Researcher: The target is a DUF2624 domain-containing protein, possibly just one domain of it, and the binder is a 93-residue helical minibinder.

Target sequence: MENVHPMIQQIVNQRINQVTADELYQQAVQFGIPISKDQAARVAGRVHGKNINLFDSAGQKTLRQILVEELGQNMAERLNRRFEELMAKYQ

Starting binder: SSSLSAARFRRAIEEYRRKSGNPDVGPILSRLMENFERFLEAKERGDKKARKKALREIYQDLFALWVLEYLNGNLEAFDEFYNIVEDILEEAN

Modelled complex:
């Protein structure tokens, strides 16, 4: 199994698990992704404190499930497109 | 030449750091520079395993930068930097 450097994992995971509703909403507005403030709050609330590990298949599944359940399949895919592109190069 | 590629890469990092303004990118950019130097060294000695490993670590660093800048709203600066890095990597092979 390919190992990601611990410092990178810590920085990324810490940032994702601390995301706020305001950050999610403002980024969605900036990128033309029509989510509501309530949707952003529900996503942020479900992410916060779950200690998601983006470098683990279980963590990736958890985050994707939250995004799909709160935002819908199509919107979750739009938010994750760049993530999937970079992860594919990592593989 | 490797010294020219390293100088170009370092200049790109310095410009990106200035444009980003995000203090959290510094440690990642330091690692990115080190990993690019490892990539060049591995290429020069023909060590394909080390070269592939360094390239993977470069993309791990870029992914971390992407996450930070996406959440902080600075993706424009990152996208410009990413394109420059991709050009440098393509030329360096």
């Amino acid at each position: 199994m390919e190992n990601v450097h611990p410092m990178i994992q810590q920085i990324v995971n810490q940032r994702i698990n601390q995301v706020t509703a305001d950050e999610l909403y403002q980024q969605a507005v900036q990128f033309g992704i029509p989510i509501s403030k309530d949707q952003a709050a529900r996503v942020a609330g479900r992410v916060h404190g779950k200690n998601i590990n983006l470098f683990d298949s279980a963590g990736q599944k958890t985050l994707r499930q939250i995004l799909v359940e709160e935002l819908g399949q199509n919107m979750a895919e739009r938010l994750n497109r760049r993530f999937e592109e970079l992860m594919a190069k990592y593989q | 030449s490797s010294s020219l590629s390293a100088a170009r890469f370092r200049r790109a990092i310095e410009e990106y750091r200035r444009k980003s303004g995000n203090p959290d990118v510094g440690p990642i950019l330091s690692r990115l520079m080190e990993n690019f130097e490892r990539f060049l060294e591995a290429k020069e000695r023909g060590d394909k395993k080390a070269r592939k490993k360094a390239l993977r670590e470069i993309y791990q660093d870029l992914f971390a930068l992407w996450v930070l800048e996406y959440l902080n709203g600075n993706l424009e600066a990152f996208d410009e930097f990413y394109n420059i890095v991709e050009d440098i990597l393509e030329e360096a092979n």

What is the site like?

Modeller: It is largely helical, with hydrophobic target residues such as I8, F31, F55 and L86 alongside the positively charged R15, R82 and K89. The binder meets it with helices 2, 3 and 4. All structures and binding outcomes here are computed, not measured.

Researcher: Would Q60F, in binder helix 3, count as an affinity-maturing change?

Modeller: No, it erodes predicted affinity. Q60 lies against target V4 and Y90, but the mutant cannot be placed with confidence, so its contacts offer no explanation. The starting design remains the running best.

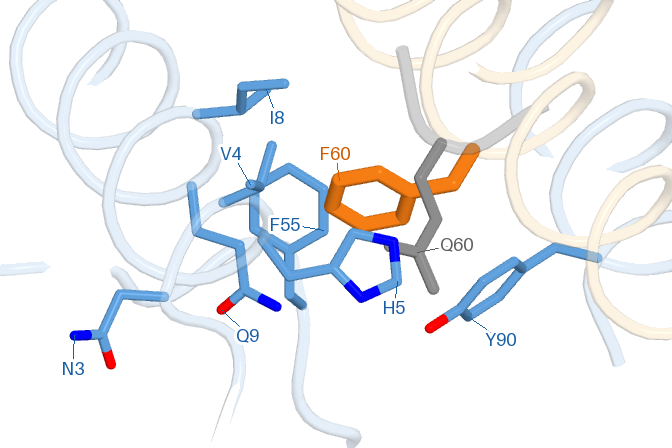
Q60F near target V4, H5, I8 and Y90, with the old side chain gray, the new one orange and target residues blue. These views use one predicted model apiece and draw its polar contacts as dashes; the text goes by what most predictions agree on, which may be fewer bonds.

Researcher: Does L71Q, also in helix 3, make a better binder?

Modeller: No, a worse one by prediction. L71 rests on target R15 and I16, and the mutant has no reliable pose. A polar amide probably suits that greasy contact poorly. L71 stays.

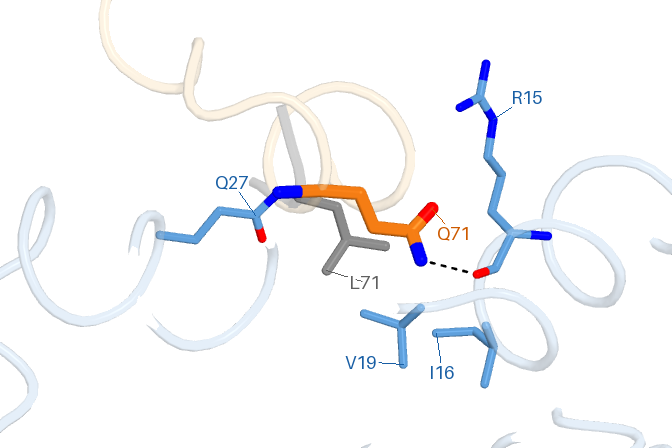
L71Q beside target R15, I16, V19 and Q27.

Researcher: If the running best acquires S5G in helix 1, which way does binding move?

Modeller: Probably nowhere; the prediction stays flat. Neither serine nor glycine holds a lasting contact with the target, and S5 is kept.

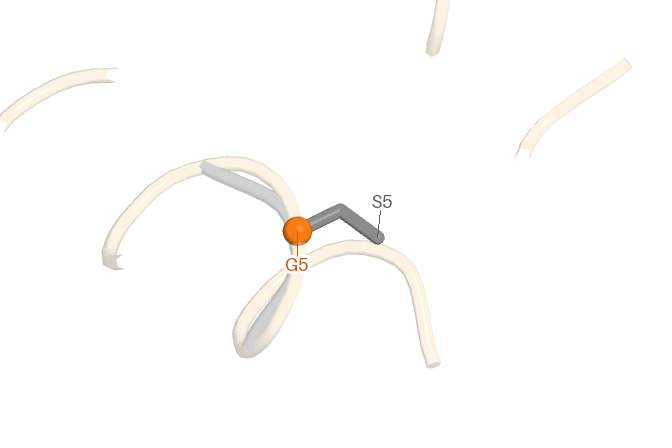
S5G, with the old binder laid onto the new pose and no target residue close enough to draw.

Researcher: What does D79P, in helix 4, do to the strength of the complex?

Modeller: It is predicted to weaken it. D79 forms a salt bridge with target R82, and the mutant's placement is uncertain. Proline removes the charge and tends to disrupt helices; either could be responsible. D79 stays.

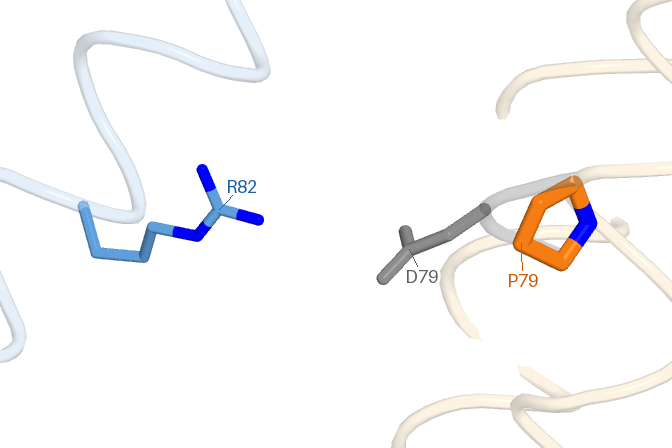
D79P beside target R82.

Researcher: Do N22D, in a loop, and R31M, in helix 2, together leave affinity intact?

Modeller: Predicted affinity actually increases. N22 has no stable contact, whereas D22 forms a salt bridge with target R15, as binder D24 now does too. M31 keeps the arginine's contacts with target H5 and I8 and adds M7, while binder Q60 loses target Y90. Charge pairing and hydrophobic packing are both plausible causes, and they cannot be separated. Both changes enter the running best.

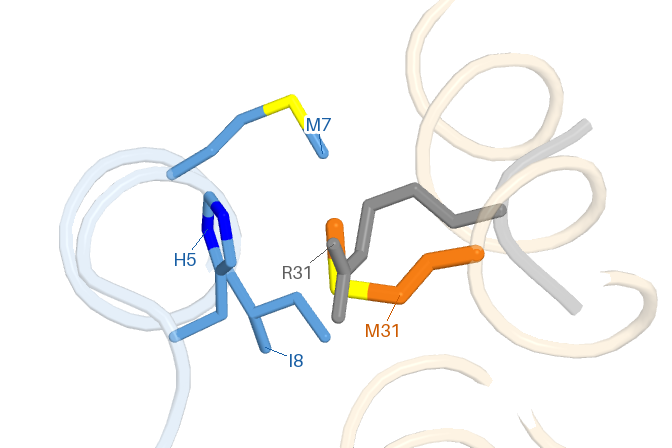
R31M beside target H5, M7 and I8.

Researcher: Would R56K, in helix 3, mature affinity?

Modeller: No, computed affinity stays flat. R56 has no persistent contact in this model, and lysine reaches target Y90 to no evident benefit. R56 stays.

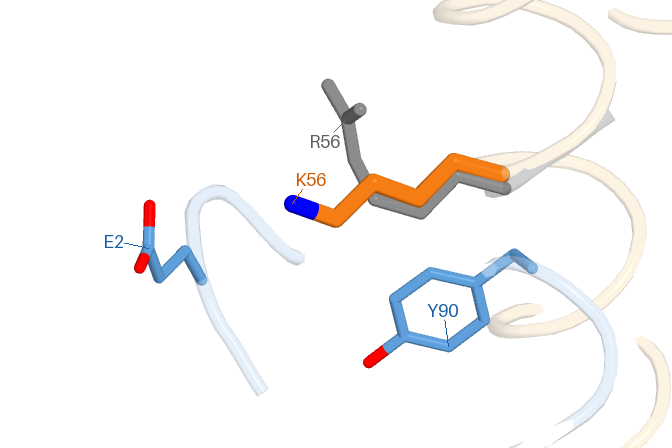
R56K with target E2 and Y90.

Researcher: Does W66Y, in the same helix, improve the binder?

Modeller: Yes, the predictions say it does. Here tryptophan packs only against target L86, while tyrosine meets R82, F83 and L86. Binder Q60 also regains target Y90. The smaller ring seems to settle better against this target helix, and Y66 is carried forward.

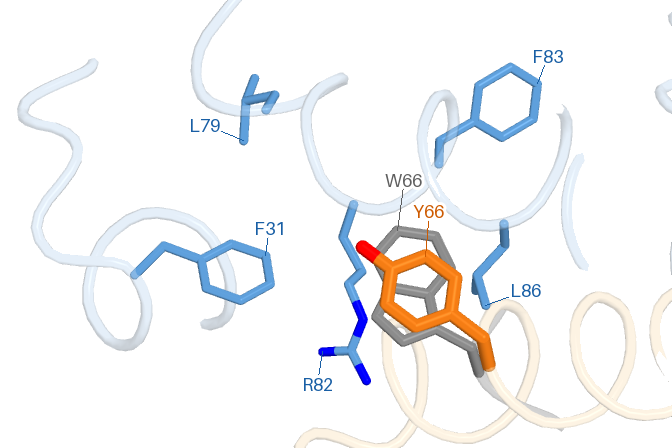
W66Y among target F31, L79, R82, F83 and L86.

Researcher: With I28G in helix 2, which way would binding go?

Modeller: Most likely downward, and a long way. I28 only grazes target I8 and I11; glycine still grazes I8, and binder L68 gains target V12. Such small differences don't explain the drop. Glycine may destabilize the helix or leave a hole in the binder's own packing. I28 stays.

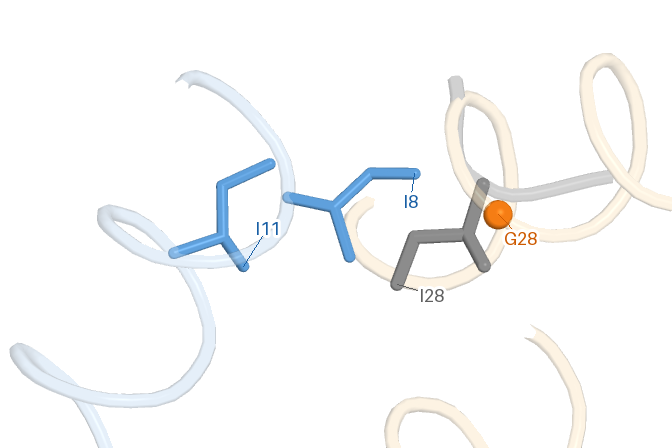
I28G near target I8 and I11.

Researcher: What does Y70F, in helix 3, do to the complex?

Modeller: It strengthens the modelled complex. Phenylalanine keeps the tyrosine's contacts with target Q27 and F31 and adds L79, although binder G73 loses a backbone hydrogen bond to target Q27. Shedding the hydroxyl probably suits this mostly nonpolar patch. F70 joins the running best.

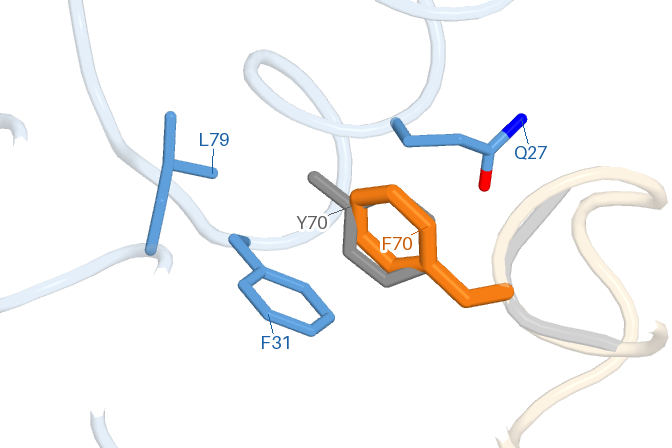
Y70F beside target Q27, F31 and L79.

Researcher: Does P27T, in helix 2, leave affinity intact?

Modeller: Yes, predicted affinity is intact. Proline touches target M7, threonine touches I11 instead, and binder M31 picks up target I8. It looks like an even trade, and P27 stays.

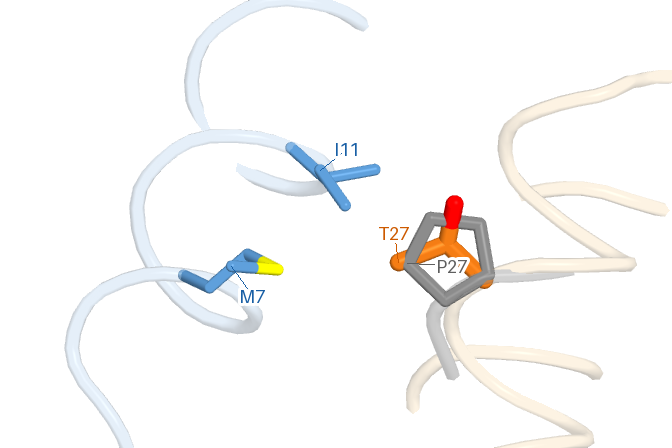
P27T near target M7 and I11.

Researcher: Would Y59F with F70M, both in helix 3, be affinity-maturing?

Modeller: No, they erode predicted affinity severely. F59 keeps target Y90 but loses the tyrosine's contact with K89. M70 only brushes target Q27 and F31 and loses L79, all of which the ring packs against. Binder V67 gains target I16, while binder L71 loses target V19. A flexible methionine may fill the patch poorly, but the loss at 59 could matter too. Neither change is kept.

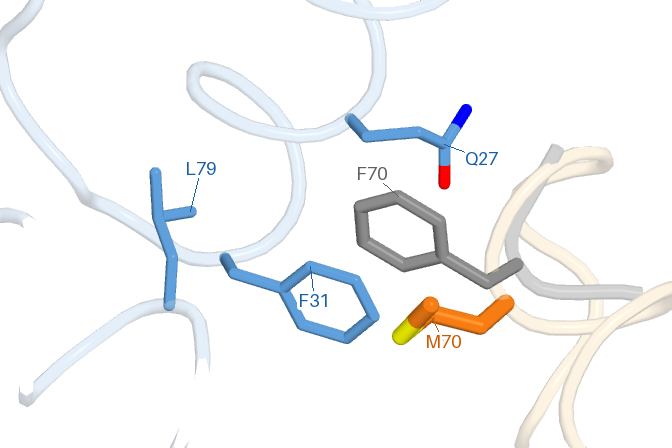
F70M beside target Q27, F31 and L79.

Researcher: Does L68I, in that helix too, make a better binder?

Modeller: No, it is predicted to be no different. Isoleucine keeps target R15 but gives up the leucine's contact with I11. Binder M31 and A64 gain contacts around target M7 and I8, and binder V67 loses target L54. These shifts may cancel out. L68 stays.

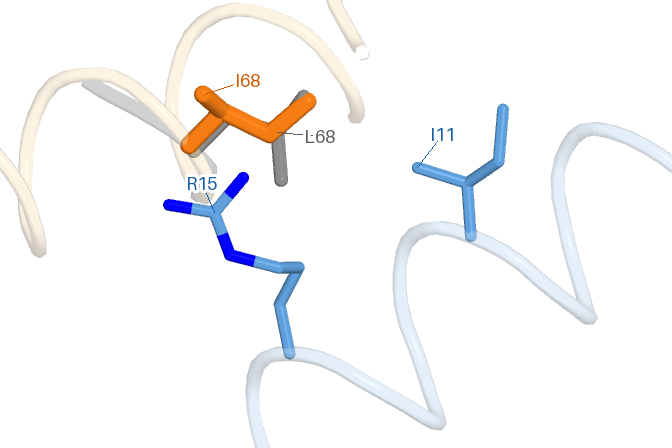
L68I beside target I11 and R15.

Researcher: If the running best acquires D24W in helix 2 and R56F in helix 3, where does binding move?

Modeller: Steeply downward, most likely. D24 touches target I11 and pairs with R15. Tryptophan spreads over target M7, I8 and I11, but that salt bridge disappears, as does the one from binder D22. F56 also loses the contact with target Y90 that R56 makes in this model. Leaving target R15 without its acidic partners is a plausible cause, though neither change is isolated. Both are dropped.

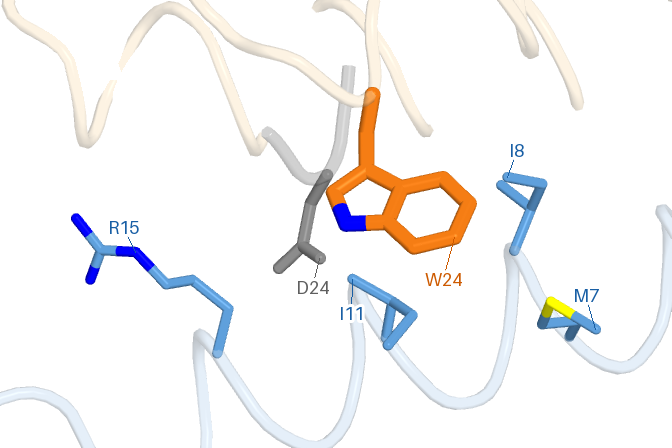
D24W near target M7, I8, I11 and R15.

Researcher: What do P27M in helix 2 and Y82R in helix 4 do to the complex?

Modeller: They weaken it, by prediction. Methionine touches target M7 just as proline does. Binder Y82 packs against target L86, whereas the new arginine loses that contact and sits close to the target's own R82. Repulsion between like charges may contribute, but P27M cannot be ruled out. Neither is kept.

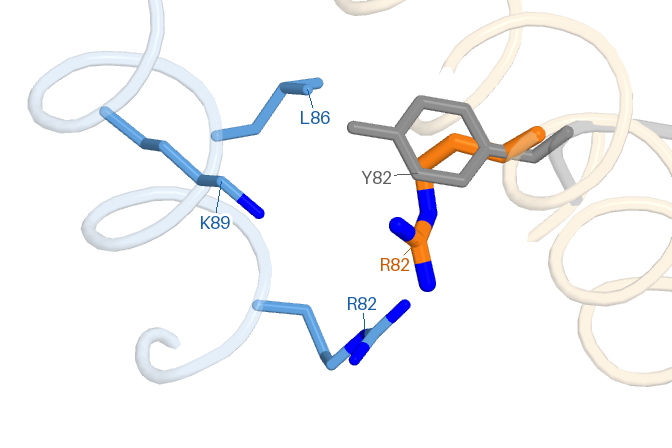
Binder Y82R near target R82, L86 and K89.

Researcher: Does Q60F, made on the present running best, leave affinity intact?

Modeller: Predicted affinity actually rises. Glutamine touches target V4 and Y90, while phenylalanine nestles among H5, I8, Q9, F55 and Y90. Binder M31 gains target I8, and binder F63 gains target L54. The same change fares worse in the starting design, so the intervening changes may steady a pose in which the ring can fill this pocket. F60 is carried forward.

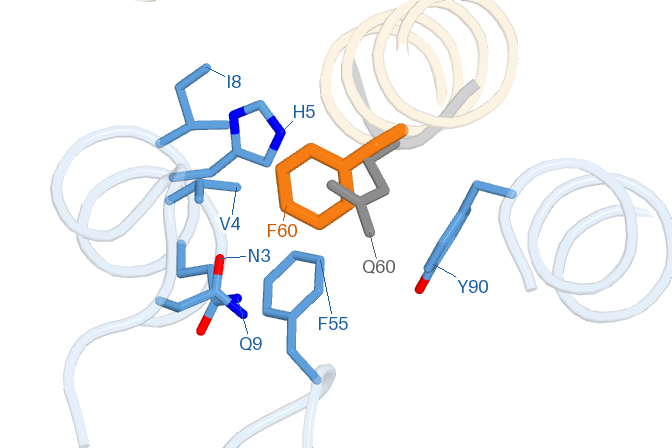
Q60F among target H5, I8, Q9, F55 and Y90.

Researcher: Would A64S, one turn along helix 3, mature affinity?

Modeller: No, expected affinity stays flat. Alanine just skims target I8 and V12, serine skims F55 as well, and binder P27 loses target M7. Either small side chain seems to fit, and A64 stays.

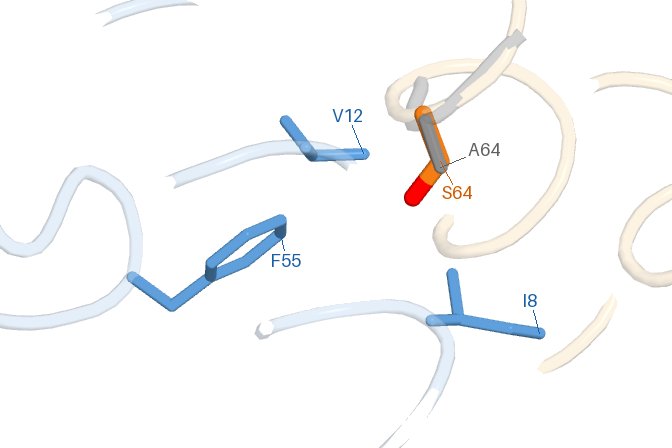
A64S near target I8, V12 and F55.

Researcher: Which design is best overall?

Modeller: The one carrying N22D, R31M, Q60F, W66Y and Y70F. It is predicted to bind far better than the start, with a confidently modelled interface.

Final binder: SSSLSAARFRRAIEEYRRKSGDPDVGPILSMLMENFERFLEAKERGDKKARKKALREIYFDLFALYVLEFLNGNLEAFDEFYNIVEDILEEAN

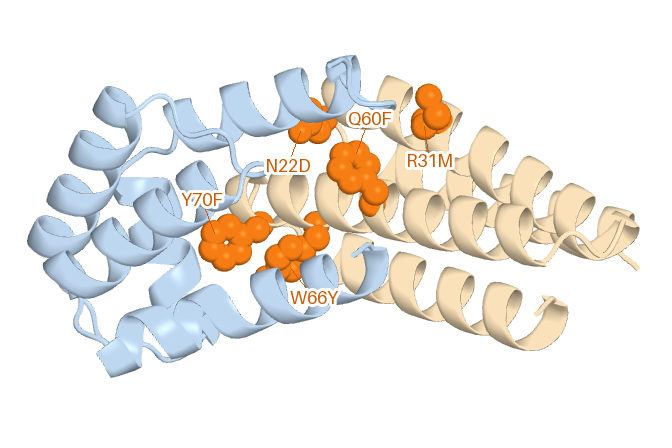
The whole final complex, with the target pale blue, the binder pale orange and the side chains that differ from the start as orange spheres.

Researcher: So what does this target want from a binder?

Modeller: The predictions favor an aromatic and aliphatic face on binder helix 3. That means phenylalanine at 70 against target F31, tyrosine over tryptophan at 66 against target F83 and L86, and leucine at 71 against target R15 and I16. Phenylalanine at 60 is favored only with the earlier changes in place. Binder F63 and V67, never varied, fill the middle, while I28 and M31 cover target I8.

Around that core, the favored design sets acids against the target's positive charges: binder D22 and D24 at R15, D79 at R82, and E86 at K89. Binder positions 5, 27, 56, 64 and 68 tolerate the modest single changes tried.

The predictions argue against glycine at binder position 28, proline at 79 and glutamine at 71. On the less certain evidence of paired changes, they also disfavor losing the acid at 24 or the ring at 70, and placing a positive charge beside target R82.